# Side-chain swaps in a nanobody against an arachnid protein-tyrosine-phosphatase

The nanobody covered a patch of an arachnid protein-tyrosine-phosphatase made mostly of β-strands, bordered by loops and part of a helix. Acidic and hydrophobic side chains lay together on this surface. Nothing was measured in a laboratory: structures and outcomes alike were computed.

Target sequence: MGSKRCKSRPKNRYKDIVPYDKSRVILPKCDGIPGSDYINASYVKGASGALAYIAAQGPLPNTVIDFWRMIWVCDVQVVVMACNEKESGKNKCENYWPCKGEIKHYGNISVELIETSQICPDFLVRTLLVKCDSEMRDVYQFHYTSWPDHGIPDTVQPILELVRLMRDCQASETVPIVVHCSAGCGRTGTICAVDFVWACLRQGKLSEDFSLFPNCFRT

Starting nanobody sequence: QVQLQESGGGLVQAGGSLRLSCAASGNIIMIRIRGWYRQAPGKEREFVASISARGDINYADSVKGRFTISRDNAKNTVYLQMNSLKPEDTAVYYCAVGIRVPGRYNEYDYYWGQGTQVTVSS

Predicted structure:
């Protein structure tokens, strides 16, 4: 176990699914607010050895602001959501983005939905304009909507397409991609693994005179 | 990398119409603005029309009421319908797409097509 569970208990969606202290994302502390540096999210190394991913739980009502603080502080450009707000009548993730034509404020961070692009039946991309401290950034939310309750999707092609498109938006591993589902484990792990293998193949293509498959397994 | 394919140029008599098309492929997710520019011989490239991801449309004064920009999101294609063409509209027309520069309000890095010739005869 990696996290101090008593201090962070209200911010964990599932009591036994917590980040290790050594790999957790640490937010800047807010004066006079206990636990303001905590979020249930962990860095994960990519094929290059850089911290290429943040694996996170789906935001809770009381952690949506923390979720946006993480996106901003870590310079995140791409978020992958591998779950829906509700699945089989159960809450899996808080809504953390505005409707079209609305600007929502999450603490000192404001977010506007610019465009929703339905890429295929299985996933869509929201273009979000995010503003904090007079600076503006685009954040692209890839939302996979048809992941089955049990196991993995019957066809994997939409997952492969999602990963390819997200890396078209951000090829570099020097800035982490946030990947979340409900718990931040199974579906999140699948997405990260697919991208990890893709990155190994891209490194191999860039260095075809060298074998890079052993490098992928060392991370 | 965004790749742009223009089509629809040609020779037309004054008063006629043409419809230009520009299909975008590659990294299309990050495009925030799509537009048309034109360059007549011996002149600087000038703005014609734009449509943003949000849906905002802008026209140069010289084409308002005659030209209409539109897009088909499913085909990733932007169109320029040019009606009531004048000899002054003769130019190479360039499709352009803009990706917003991080940290700079309303500033874009532009990527350009190769251009399509429009010639309007008297």

Numbering ran sequentially along each chain rather than following an antibody scheme. In the starting binder's CDR1, Asn27 hydrogen-bonded to the backbone of target Asp168, while Ile29 and Met30 lay against target Tyr140 and Cys169. Binder arginines supplied the salt bridges: Arg32 and Arg100 to target Asp138, Arg54 to target Glu112, and framework Arg71 to target Glu115.

## Variant 1: p.Ile29Gln, p.Arg32Asn and p.Ala53His

After these swaps, predicted affinity was far lower than for the starting design. Binder Ile29 had rested on target Val125, Tyr140 and Cys169, Arg32 had paired with target Asp138, and Ala53 had met target Glu115. The variant could not be placed reliably, and no single swap could be blamed.

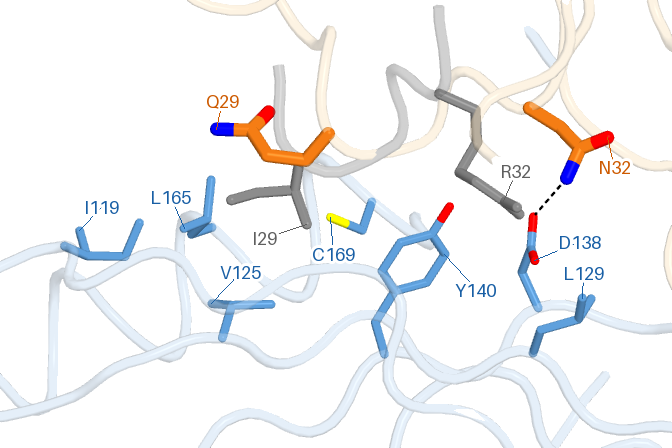
Swaps p.Ile29Gln and p.Arg32Asn near target Val125, Asp138 and Tyr140, with old side chains gray, new ones orange and target residues blue. The close-ups each come from a single predicted structure, whose polar contacts are dashed; a bond that most other predictions lack is treated as absent in the text.

## Variant 2: p.Arg54Tyr

Introducing p.Arg54Tyr in CDR2 gave looser predicted binding. Tyrosine kept contact with target Ile114, reached Leu129 and hydrogen-bonded to Asp138, but gave up the Glu112 salt bridge. The binder shifted, and its Asn27 lost the bond to target Asp168. The new contacts apparently did not repay these losses.

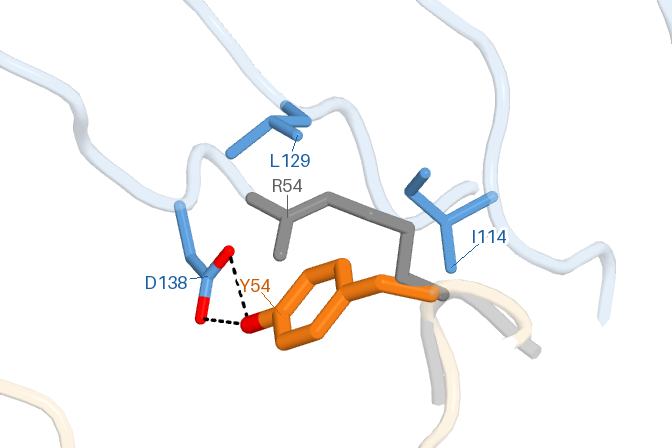
Swap p.Arg54Tyr with target Ile114, Leu129 and Asp138, the old binder overlaid on the new pose.

## Variant 3: p.Pro102Ile, p.Gly103Gln and p.Tyr105Asp

Compared with the current lead, the binder carrying these CDR3 swaps showed essentially no change in predicted affinity. Asp105 lay against target Met136 as tyrosine had, Ile102 only grazed it, and Gln103 found no lasting partner. An aromatic ring at 105 thus seemed dispensable.

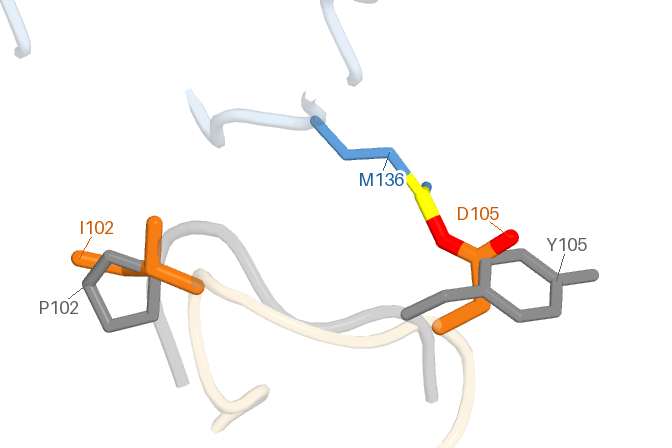
Swaps p.Tyr105Asp and p.Pro102Ile beside target Met136.

## Variant 4: p.Arg54His

The p.Arg54His swap seemed to hurt predicted binding severely. Histidine, shorter and mostly uncharged, merely brushed target Lys100, Ile114 and Glu115. Losing both the salt bridge to target Glu112 and the firm Ile114 contact probably explained the drop.

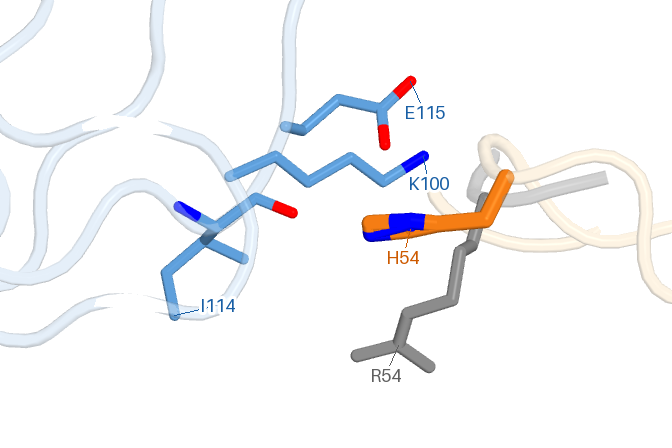
Swap p.Arg54His with target Lys100, Ile114 and Glu115, the old binder overlaid on the new pose.

## Variant 5: p.Ile29Gln, p.Arg100Asp and p.Tyr105Ile

In this variant, predicted recognition of the target was far poorer, and no dependable binding mode emerged. Binder position 29 became polar at a hydrophobic patch, and an acid replaced the arginine paired with target Asp138. Either was plausibly harmful, but neither was separated from the swap at 105.

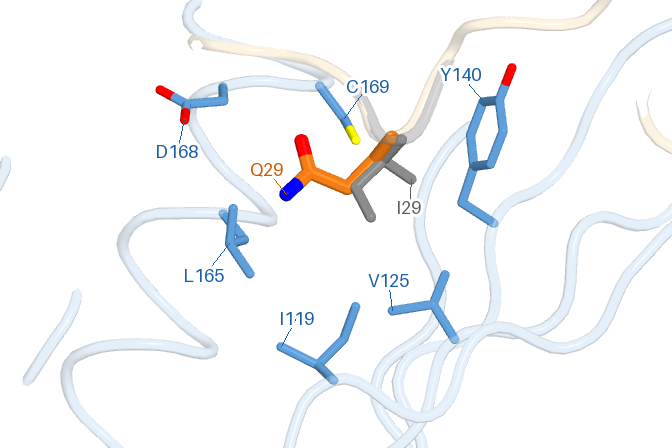
Swap p.Ile29Gln near target Val125, Tyr140 and Cys169, the variant overlaid on the earlier pose.

## Variant 6: p.Arg104Tyr

After p.Arg104Tyr, predicted affinity was higher. The arginine had lacked a stable partner, whereas tyrosine settled against target Ser134 and Glu135, suggesting that a broad ring suited this edge. Binder Arg100 traded its salt bridge for packing against target Leu129 and Asp138, and binder Tyr105 loosened from target Met136. This variant replaced the starting design as the current lead.

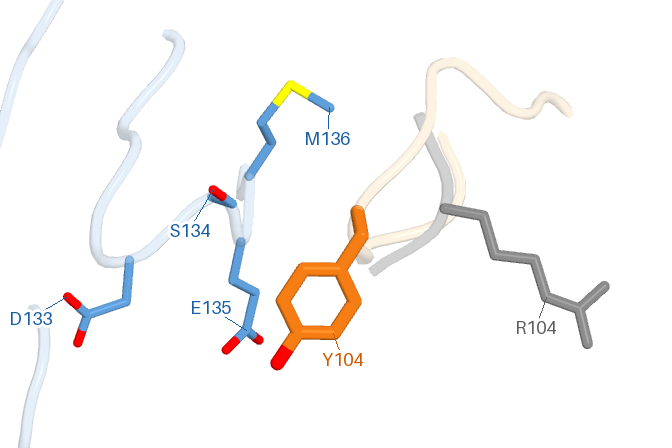
Swap p.Arg104Tyr with target Ser134 and Glu135, the old binder overlaid on the new pose.

## Variant 7: p.Arg54Thr, p.Tyr105Val and p.Asn106Ile

Introducing these swaps loosened modelled binding. Binder Thr54 still touched target Ile114 but could not form a salt bridge with Glu112. In CDR3, Val105 remained marginal and Ile106 gained contact with target Met136. The lost charge pair was the likeliest cause, consistent with the single swaps at 54.

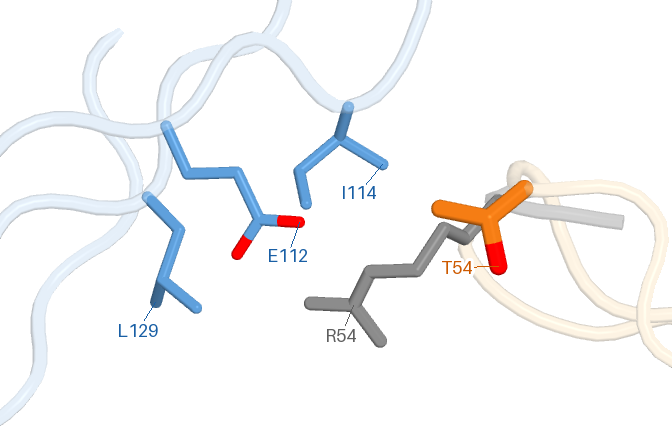
Swap p.Arg54Thr with target Glu112, Ile114 and Leu129.

## Variant 8: p.Gly26Lys

Relative to the current lead, the binder carrying p.Gly26Lys showed about the same computed affinity. Neither residue engaged the target consistently from this CDR1 position, and the swap was set aside.

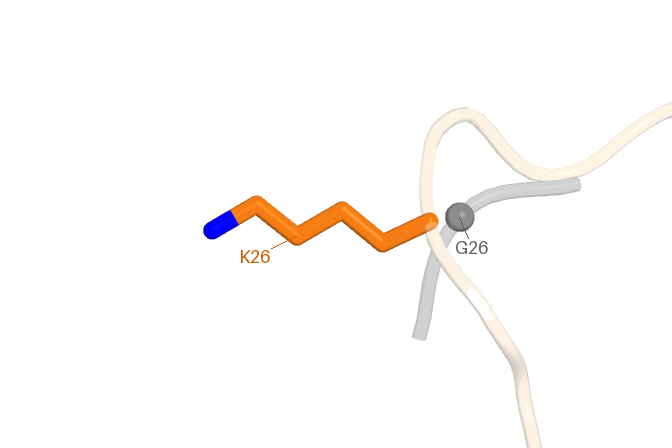
Swap p.Gly26Lys, with no target residue near enough to draw.

## Variant 9: p.Asn27Ser

The p.Asn27Ser swap seemed to do little to predicted binding. The shorter serine lost the hydrogen bond to the backbone of target Asp168, which suggested that this bond contributed little. Asparagine was retained.

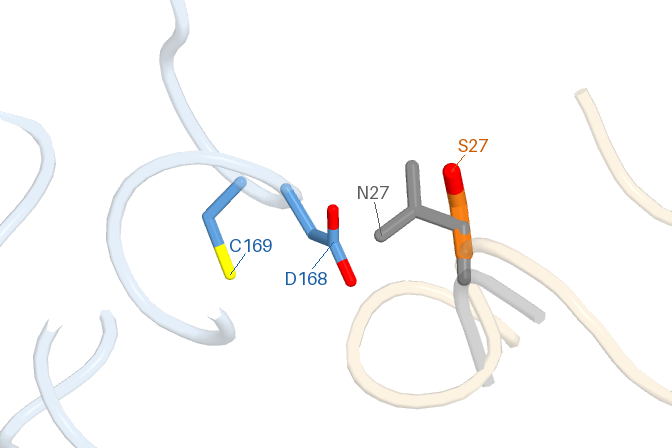
Swap p.Asn27Ser beside target Asp168 and Cys169.

## Variant 10: p.Pro102Arg

In the p.Pro102Arg variant, predicted recognition was better. Proline had only skimmed target Met136, while arginine formed salt bridges with target Asp75 and Glu135. It also lay against target Arg137, where the two acids presumably outweighed the repulsion between like charges. The swap joined Tyr104 in the current lead.

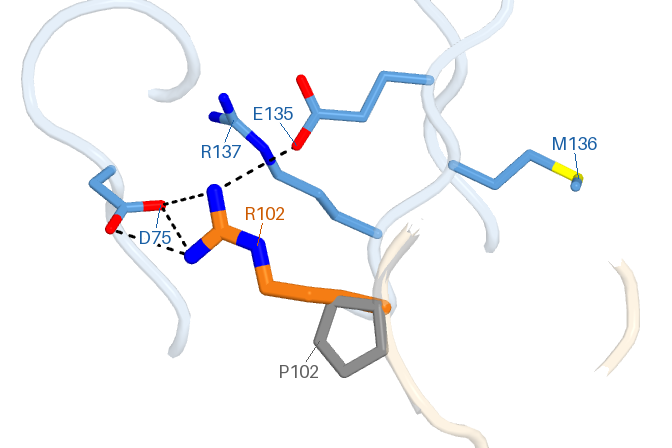
Swap p.Pro102Arg with target Asp75, Glu135 and Arg137.

## Variant 11: p.Met30Leu, p.Arg32Ile and p.Tyr104Thr

After these swaps, computed affinity was lower. Binder Leu30 preserved methionine's contacts, but Ile32 lacked the salt bridge to target Asp138, and Thr104 scarcely reached target Glu135. A backbone hydrogen bond between binder Gly103 and target Met136 also disappeared. Extra packing by binder Ile29 and a restored Arg100 salt bridge apparently did not compensate.

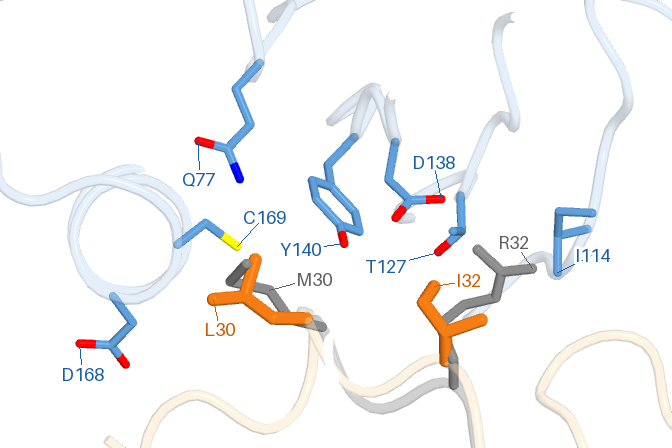
Swaps p.Arg32Ile and p.Met30Leu with target Ile114, Asp138, Tyr140 and Cys169.

## Variant 12: p.Arg100Lys

Introducing p.Arg100Lys left predicted binding steady. Lysine lay across target Leu129, Met136 and Asp138 just as arginine had, so either long, basic side chain appeared to serve. The current lead kept arginine.

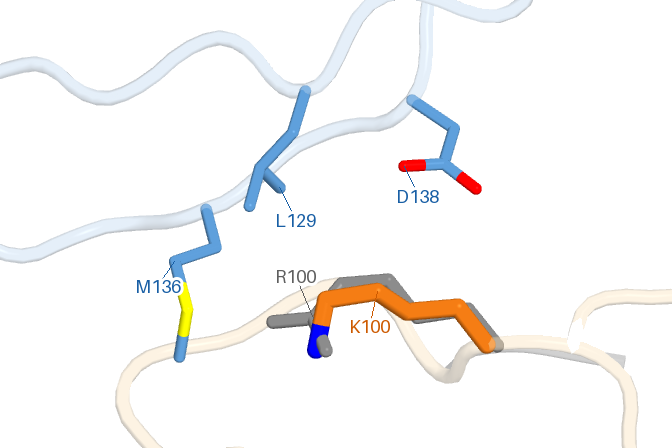
Swap p.Arg100Lys with target Leu129, Met136 and Asp138.

## Variant 13: p.Met30Phe, p.Arg32Lys and p.Tyr104Phe

Against the current lead, this binder showed a large loss of predicted affinity. Its Phe104 kept tyrosine's contacts, and the bulkier Phe30 added target Asp168. Lys32 hydrogen-bonded to target Tyr140 but lost the Asp138 salt bridge and Ile114 contact, while binder Ala53 came away from target Glu115. Bulk at 30 or the loss of arginine at 32 may have mattered, although no swap was isolated.

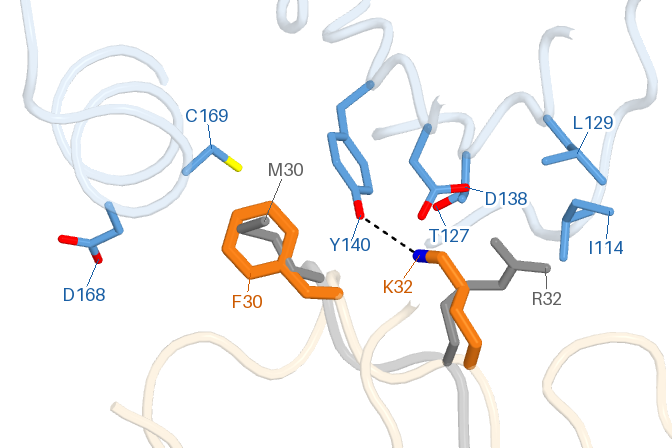
Swaps p.Arg32Lys and p.Met30Phe with target Asp138, Tyr140, Asp168 and Cys169.

## Variant 14: p.Gly26Lys, p.Ile99Phe and p.Asn106Asp

Together, these swaps seemed to help predicted binding. Like their predecessors, binder Lys26 and Asp106 only grazed target Asp168 and Met136, respectively, and Phe99 had no regular target partner. The backbone of binder Asn27 gained a hydrogen bond to target Asp168, but the swapped residues' own contacts did not explain the improvement. All three entered the current lead.

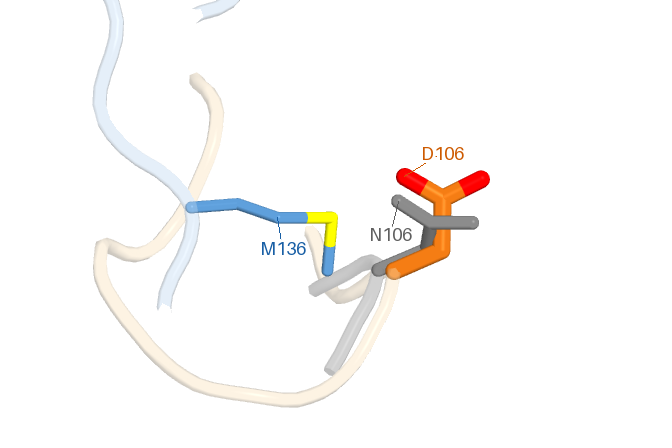
Swap p.Asn106Asp beside target Met136.

## Variant 15: p.Ala53Tyr

In the p.Ala53Tyr variant, modelled recognition was far poorer. Alanine had fitted against target Glu115, whereas tyrosine lay on Ile114. Binder Asn27 lost its bonds to target Asp168, and Ile29 left target Tyr140, suggesting that bulk in CDR2 disturbed the seating of CDR1.

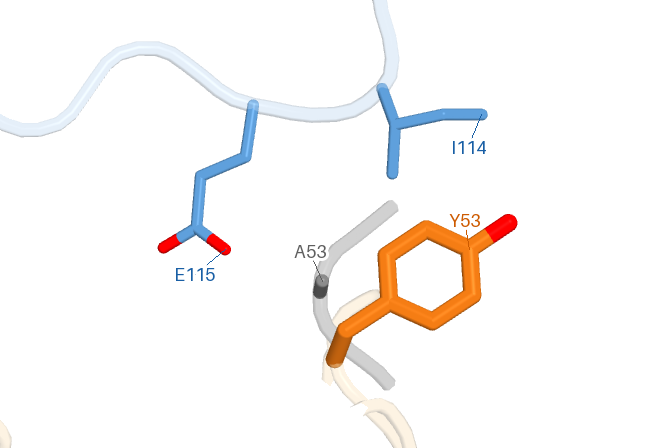
Swap p.Ala53Tyr with target Ile114 and Glu115.

## Variant 16: p.Gly103Tyr

After p.Gly103Tyr, predicted affinity was lower. Tyrosine hydrogen-bonded to target Asp75, but glycine's backbone bond to target Met136 was lost, as were the bonds from binder Asn27 to target Asp168. Glycine probably allowed this version of the loop to approach the strand closely.

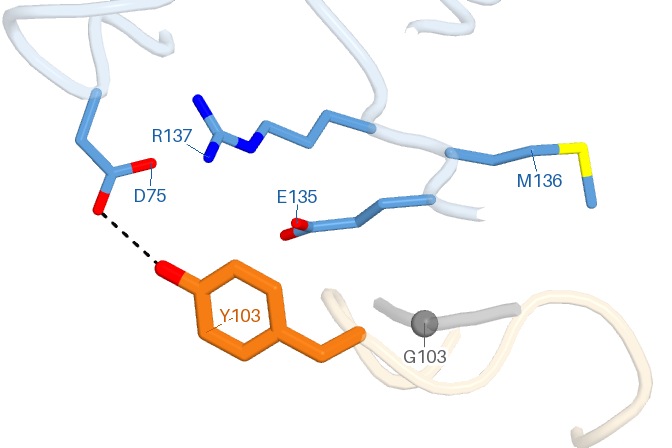
Swap p.Gly103Tyr with target Asp75 and Met136.

## The final design and the target's preferences

Variant 14 was the best design overall, with far better predicted binding than the start. It carried p.Gly26Lys, p.Ile99Phe, p.Pro102Arg, p.Arg104Tyr and p.Asn106Asp.

Final sequence: QVQLQESGGGLVQAGGSLRLSCAASKNIIMIRIRGWYRQAPGKEREFVASISARGDINYADSVKGRFTISRDNAKNTVYLQMNSLKPEDTAVYYCAVGFRVRGYYDEYDYYWGQGTQVTVSS

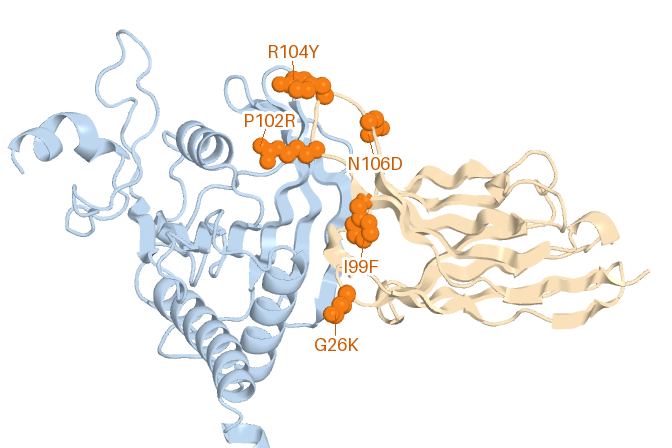
The final complex, with the target pale blue, the binder pale orange and side chains differing from the start as orange spheres.

The predictions favored binder arginines that reached target acids: Arg54 at Glu112, Arg102 at Asp75 and Glu135 and, judging only from combined swaps, Arg32 at Asp138. Binder Arg71 paired with target Glu115 but was never varied. They also favored tyrosine at 104 against target Ser134 and Glu135, and accepted arginine or lysine at 100. Hydrophobic Ile29 and Met30 covered target Tyr140 and Cys169, although neither was tested alone.

Where the binder approached closely, the models preferred small residues, namely alanine at 53 and, in the final loop, glycine at 103. They argued against bulky rings at those two sites, against giving up the charge at 54 and, less certainly, against a polar residue at 29 or an acid at 100.